Researcher: The binder covers a surface of the target, a DUF1108 family protein, where greasy helix side chains lie beside strands bearing several lysines.

The target is MYYKFGEIKNKIISFNGFEFKVSAMKKYDGISIQVKDMNNVPLKSFQVTDLSELYIAMDAMHDVVNEWIKENTDDYDRLINLVMRW

The starting minibinder is SEEFKEIAKDIAEMIRALINDDTEEAQEKLESIANRIAELGNLAEAAEKYLEEIREELEELEEEDDDEVFLSAILAIFEFFLAVKNFFENN

Computed backbone of the complex, before any changes:
């Protein structure tokens, strides 16, 4: 039972063959984004209230999903292997 | 790359316009993005479904101020950004 909160939207996004749970919530002065893995482990949260924060949030989203892939697969080695895989 | 930076700037400004409740400005930024991408061959083909989804959600948001549609648009734009950045890093 919730008491009061802003609207929340959830989406599963796909990036390089891996899935992530992303949620967005409208705040009074911006938005809040949270990224989780498919086991619901939180990876990153960020708030976006102005343009400089938008640039940071967009890059942070990209960095966090790539870092997750690196840490949760043998695929730092396998990414190199995919580039050289033939 | 400079082209990626210009597209990323338009993407960020589109999100800012939505946060400021200026859906018309967000639609203008979307079309600026579409025009930039149309000149980039393989990216244009890959981006088409993302751009159309965002366009449809912005049109719906212009017709009715709906927080679920607003947040859906935000998430679609972030997913689009990931796809664009991935394209430029792998090409």
């Amino acid at each position: 039972m919730y008491y009061k909160f802003g609207e929340i939207k959830n989406k599963i996004i796909s990036f390089n063959g891996f899935e992530f749970k992303v949620s967005a919530m409208k705040k009074y002065d911006g938005i809040s984004i949270q990224v989780k893995d498919m086991n619901n482990v939180p990876l990153k949260s960020f708030q976006v209230t102005d343009l400089s924060e938008l640039y940071i949030a967009m890059d942070a989203m990209h960095d966090v999903v790539n870092e997750w892939i690196k840490e949760n697969t043998d695929d730092y080695d396998r990414l190199i292997n995919l580039v050289m895989r033939w | 790359s400079e082209e990626f930076k210009e597209i990323a700037k338009d993407i960020a400004e589109m999100i800012r316009a939505l946060i400021n409740d200026d859906t018309e400005e967000a639609q203008e930024k979307l079309e600026s993005i579409a025009n930039r991408i149309a000149e980039l061959g393989n990216l244009a083909e890959a981006a088409e479904k993302y751009l159309e989804e965002i366009r449809e959600e912005l049109e719906e948001l212009e017709e009715e101020d709906d927080d679920e549609v607003f947040l859906s648009a935000i998430l679609a734009i972030f997913e689009f950004f990931l796809a664009v950045k991935n394209f430029f890093e792998n090409n």

Modeller: Every structure and outcome here is a computed prediction, with no experimental check. The binder's fourth helix makes most of the contacts, helped by its first. Mutations are always in the binder, and each trial is compared with the reference, the best design so far.

Researcher: The first trial changes R to L at position 16 and F to S at position 78. R16 rests on target L51, and F78 on target A57, M58 and M61. Does the variant bind more tightly?

Modeller: No, far less tightly in the prediction, with no reliable placement on the target. Serine probably leaves the ring's hydrophobic seat empty, though either mutation could contribute.

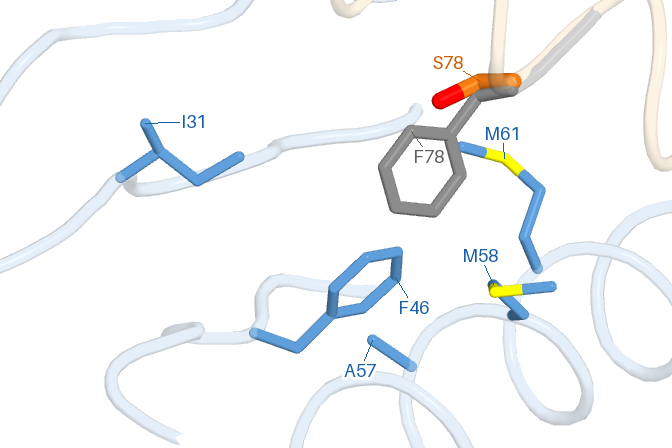
F to S at position 78, overlaid on the reference pose near target A57, M58 and M61, with the old side chain gray, the new orange and target residues blue. Here and below, any dashes link polar atoms that lie close in one sampled model; the text goes by what most predictions agree on, which may be fewer bonds.

Researcher: Next come E to G at position 53 and L to K at position 71. E53 forms a salt bridge with target K11, while L71 lies against target E7, I8, K9, A24, M25 and K26. Tighter or looser?

Modeller: Predicted to be much looser, with no dependable pose. Lysine may be repelled by the target's lysines, and glycine both removes the bridge and tends to destabilize helices.

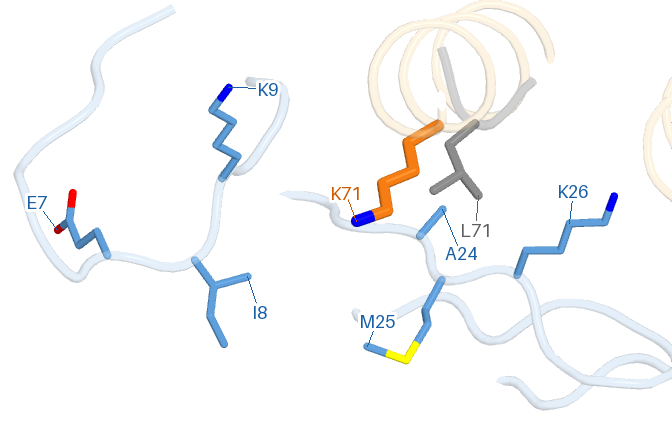
L to K at position 71, with target K9, A24 and K26.

Researcher: Take L to M at position 75 with F to M at position 81. L75 contacts target K9, K11, V22 and A24, and F81 contacts target M58. Would binding be unaffected?

Modeller: No, computed binding drops sharply and the placement becomes uncertain. Methionine is greasy but flexible, so shape may matter at one or both sites.

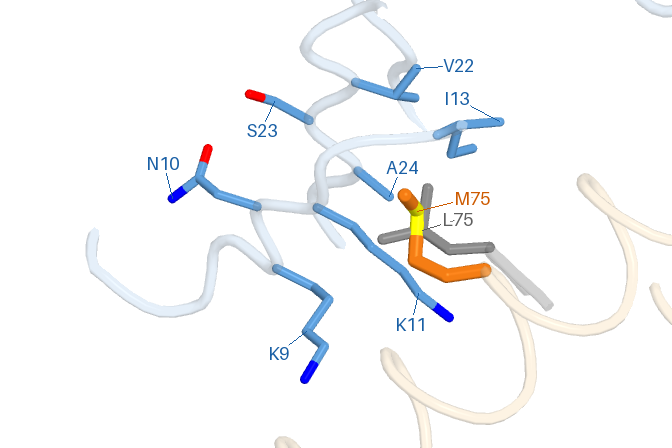
L to M at position 75, with target K11, V22 and A24.

Researcher: L82 nestles against target F15, M61 and H62. Any benefit from L to E at position 82?

Modeller: None. It is a severe predicted liability, leaving no trustworthy pose. Burying a carboxylate in this largely nonpolar pocket probably costs too much lost hydration.

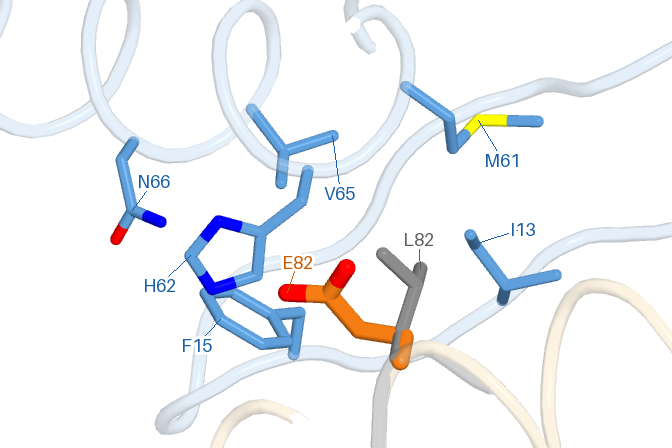
L to E at position 82, overlaid on the reference pose near target F15, M61 and H62.

Researcher: Consider L to M at position 71, on the target's strands, and L to R at position 82, in that pocket. Is the grip tighter?

Modeller: No, it is modelled as far weaker, without a credible arrangement. A long, charged arginine seems ill suited to the pocket, but methionine's share is unknown.

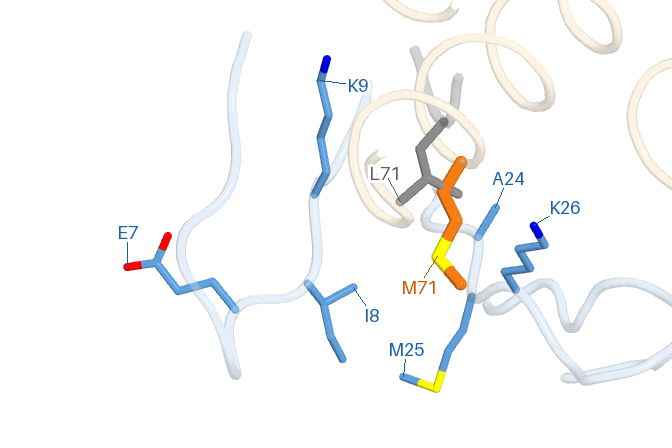
L to M at position 71, with target K9, A24 and M25.

Researcher: Tighter or looser after L to A at position 82 alone, at the same pocket?

Modeller: Looser, by prediction. Alanine still touches target F15 but loses M61 and H62. It is nonpolar, yet apparently too short to fill the space.

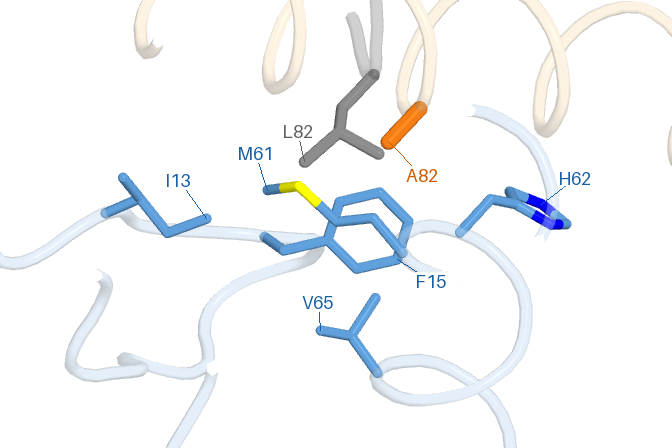
L to A at position 82, with target F15, M61 and H62.

Researcher: Would E to D at position 53, the residue paired with target K11, leave binding unaffected?

Modeller: Yes, predicted binding is essentially unchanged. The shorter aspartate makes no lasting target contact, which suggests this salt bridge is dispensable. The reference stays.

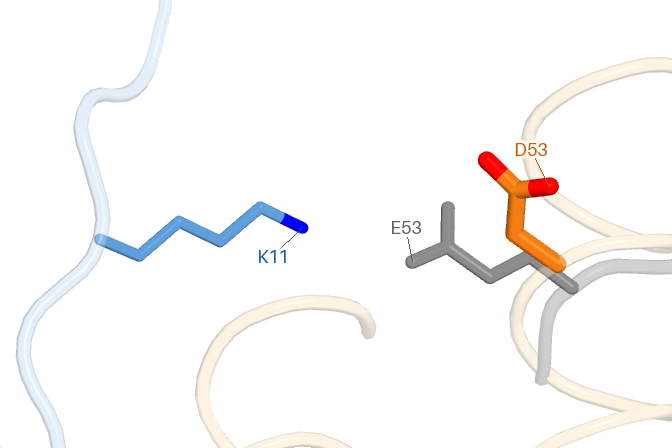
E to D at position 53, with target K11.

Researcher: Now D to Y at position 67 and L to N at position 82. D67 touches target E7 and pairs with target K26, and L82 occupies its pocket. Any benefit?

Modeller: None, and the expected loss is large, with no clear docking position. Asparagine's polar amide plausibly suits the pocket poorly, while tyrosine gives up the charge pair.

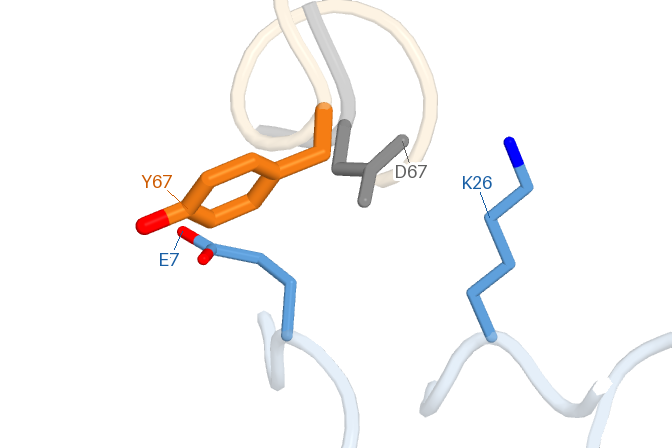
D to Y at position 67, overlaid on the reference pose near target E7 and K26.

Researcher: What about L to F at position 71 and L to W at position 82, replacing the leucines by target A24 and F15? Do aromatics bind more tightly?

Modeller: No, this pair is predicted to bind far less tightly, and its pose is unresolved. One or both rings may be too bulky.

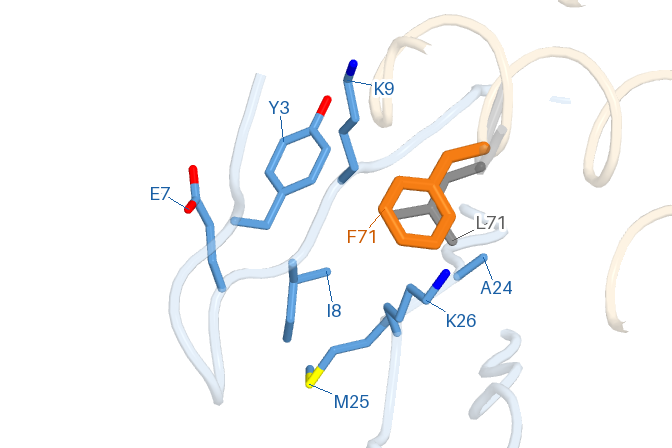
L to F at position 71, with target K9, A24 and K26.

Researcher: A76 only grazes target K11. Tighter or looser after A to S at position 76?

Modeller: Tighter in the model, so this becomes the reference. Serine hydrogen-bonds to target K11, and binder E79 gains a hydrogen bond to the backbone of target S14. A small hydroxyl probably satisfies the lysine without crowding it.

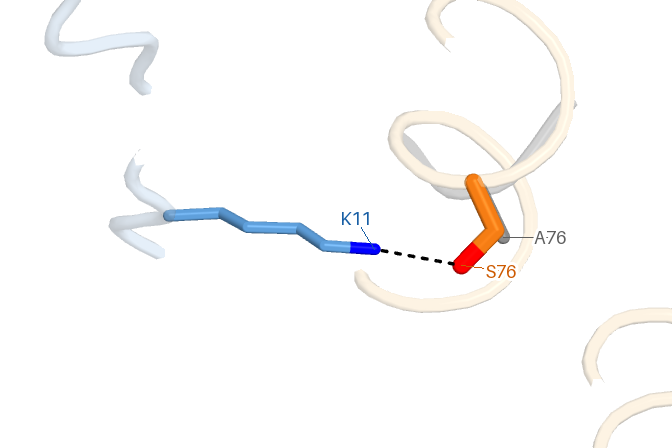
A to S at position 76, with target K11.

Researcher: Then D to E at position 67 and F to Y at position 81. D67 meets target E7 and K26, and F81 leans on target M58. Is binding unaffected?

Modeller: No, predicted binding rises, and both mutations carry forward. E67 rests against target K26 without the salt bridge. Y81 keeps target M58 and adds packing and a hydrogen bond with target D59. That bond is a plausible cause, although the mutations are not separated.

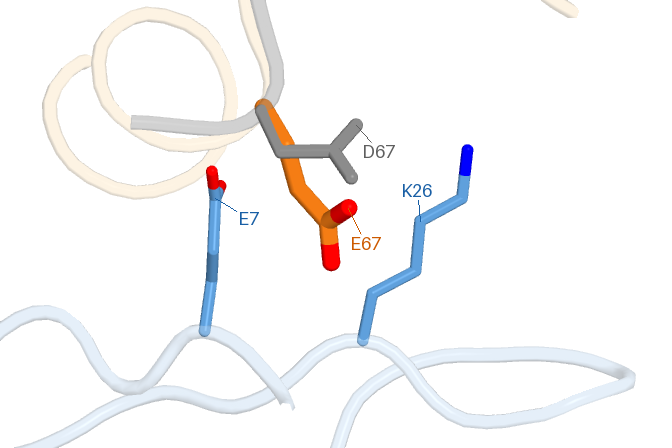
D to E at position 67, with target E7 and K26.

Researcher: Any benefit from L to D at position 71 with Y to F at position 81? L71 currently covers target K9, A24, M25 and K26, and Y81 reaches target M58 and D59.

Modeller: None. The model makes it a liability. D71 retains only target A24, F81 loses target D59, and binder I74 leaves target I31. New salt bridges elsewhere to target K11 and K26 apparently cannot compensate.

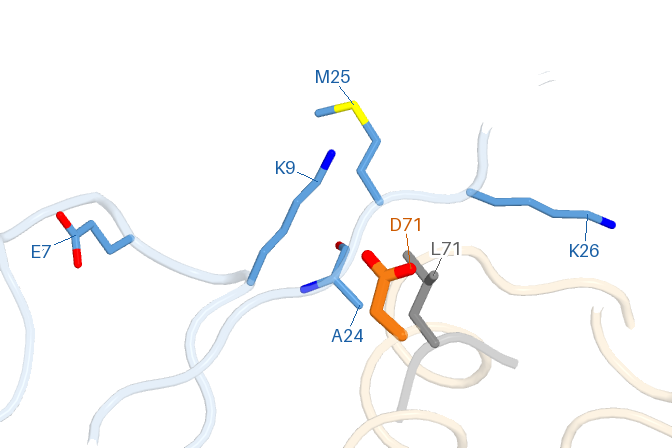
L to D at position 71, with target K9, A24 and K26.

Researcher: Next are K to D at position 9 and L to I at position 75. Binder K9 just brushes target Y55, and L75 touches target K9, K11, V22, S23 and A24. Does this bind more tightly?

Modeller: Yes, much more tightly in the prediction, making it the new reference. D9 hydrogen-bonds to target Y55, and I75 keeps its neighbours except S23. Binder E57 gains a salt bridge to target K11 as E79 loses one. The new hydrogen bond, a snugger branched side chain or both could be responsible.

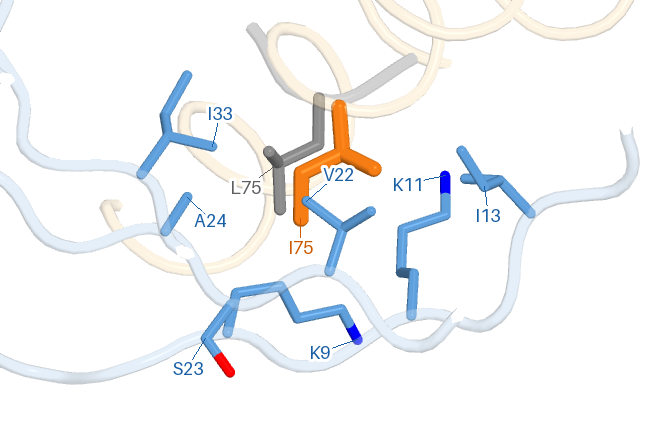
L to I at position 75, with target K9, K11, V22 and A24.

Researcher: Tighter or looser after E to R at position 13 and L to M at position 82? E13 hardly reaches target L51, and L82 still meets target F15, M61 and H62.

Modeller: Looser, as computed. R13 settles on target L51 and M82 keeps leucine's partners, while binder A12 and F78 lose target L54. These contacts don't clearly explain the drop.

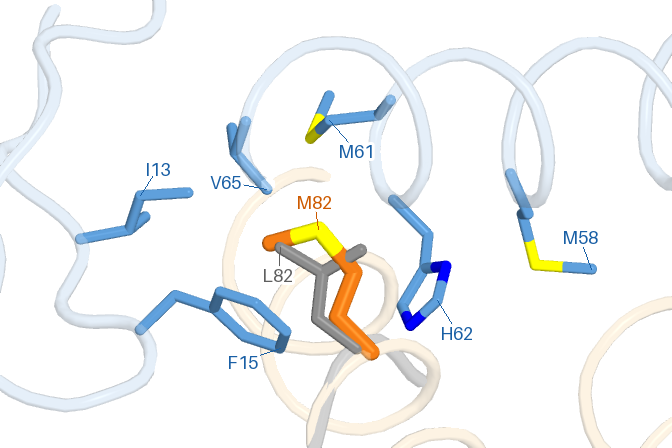
L to M at position 82, with target F15, M61 and H62.

Researcher: Suppose E to R at position 13 comes with N to S at position 86 instead. N86 touches target F15 and hydrogen-bonds to target N16. Is binding unaffected?

Modeller: Yes, essentially, according to the model, so the reference stands. S86 keeps target F15 but loses the hydrogen bond. R13 again meets target L51, and the same L54 contacts disappear, which points tentatively to methionine as the previous trial's problem.

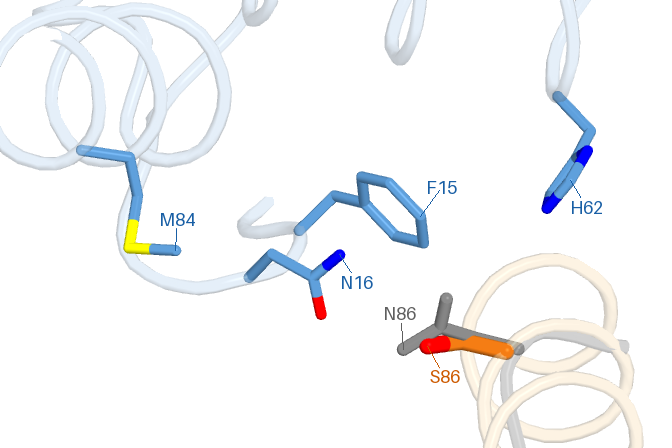
N to S at position 86, with target F15 and N16.

Researcher: Any benefit from A to V at position 47 and I to E at position 75? A47 has no regular target partner, whereas I75 sits against target K9, K11, V22 and A24.

Modeller: None. The predicted penalty is large. V47 stays clear of the target. E75 hydrogen-bonds to the backbone of target A24, but it and binder L71 and S72 all lose target K9. Despite the nearby lysines, this site probably needs a nonpolar residue, though valine could also disturb its own helix.

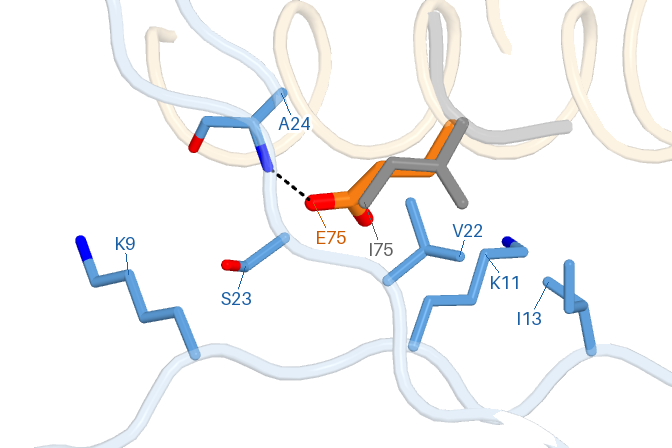
I to E at position 75, with target K9, K11, V22 and A24.

Researcher: Take A to Q at position 47, away from the target, and I to M at position 74, which contacts target I31. Is binding tighter?

Modeller: No, it is expected to be weaker. Q47 finds no steady partner, and M74 keeps target I31 while binder I19 loses it. Methionine may disrupt that cluster, but glutamine's effect cannot be excluded.

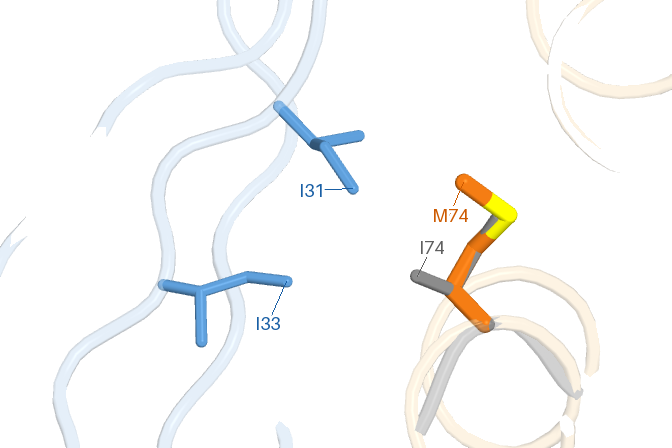
I to M at position 74, with target I31 and I33.

Researcher: Which design is best overall?

Modeller: The one carrying D9, E67, I75, S76 and Y81. It has a confidently modelled interface and is predicted to bind far better than the start.

Its sequence is SEEFKEIADDIAEMIRALINDDTEEAQEKLESIANRIAELGNLAEAAEKYLEEIREELEELEEEDDEEVFLSAIISIFEFYLAVKNFFENN

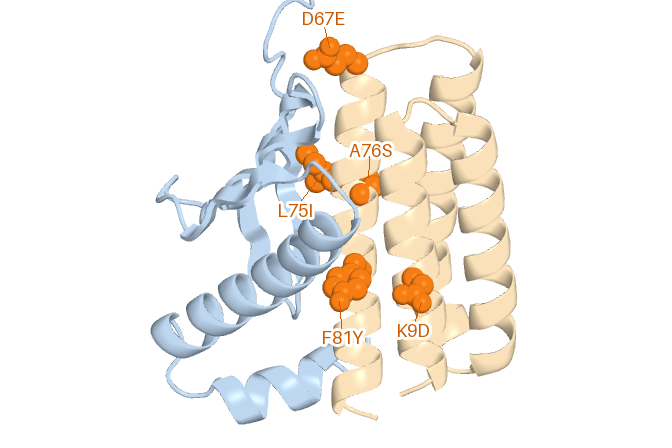
The final complex, with the target pale blue, the binder pale orange and side chains that differ from the start as orange spheres.

Researcher: What does this target want from a binder?

Modeller: The predictions favor a well-fitted hydrophobic face on the binder's fourth helix. L71, I74 and I75 cover the target's strands, F78 rests by target M58 and M61, and L82 fills the pocket at target F15, M61 and H62. The evidence is firmest for leucine at 82, since the others changed only in pairs.

Around that face, the predictions favor hydrogen bonds from binder S76 to target K11, Y81 to target D59 and D9 to target Y55, with only serine's benefit isolated. Positions 53 and 86 appear more forgiving. Avoid charges at 71, 75 and 82, avoid shrinking 78 or 82, and do not assume that methionine or a larger ring can stand in for a well-fitted hydrophobic side chain.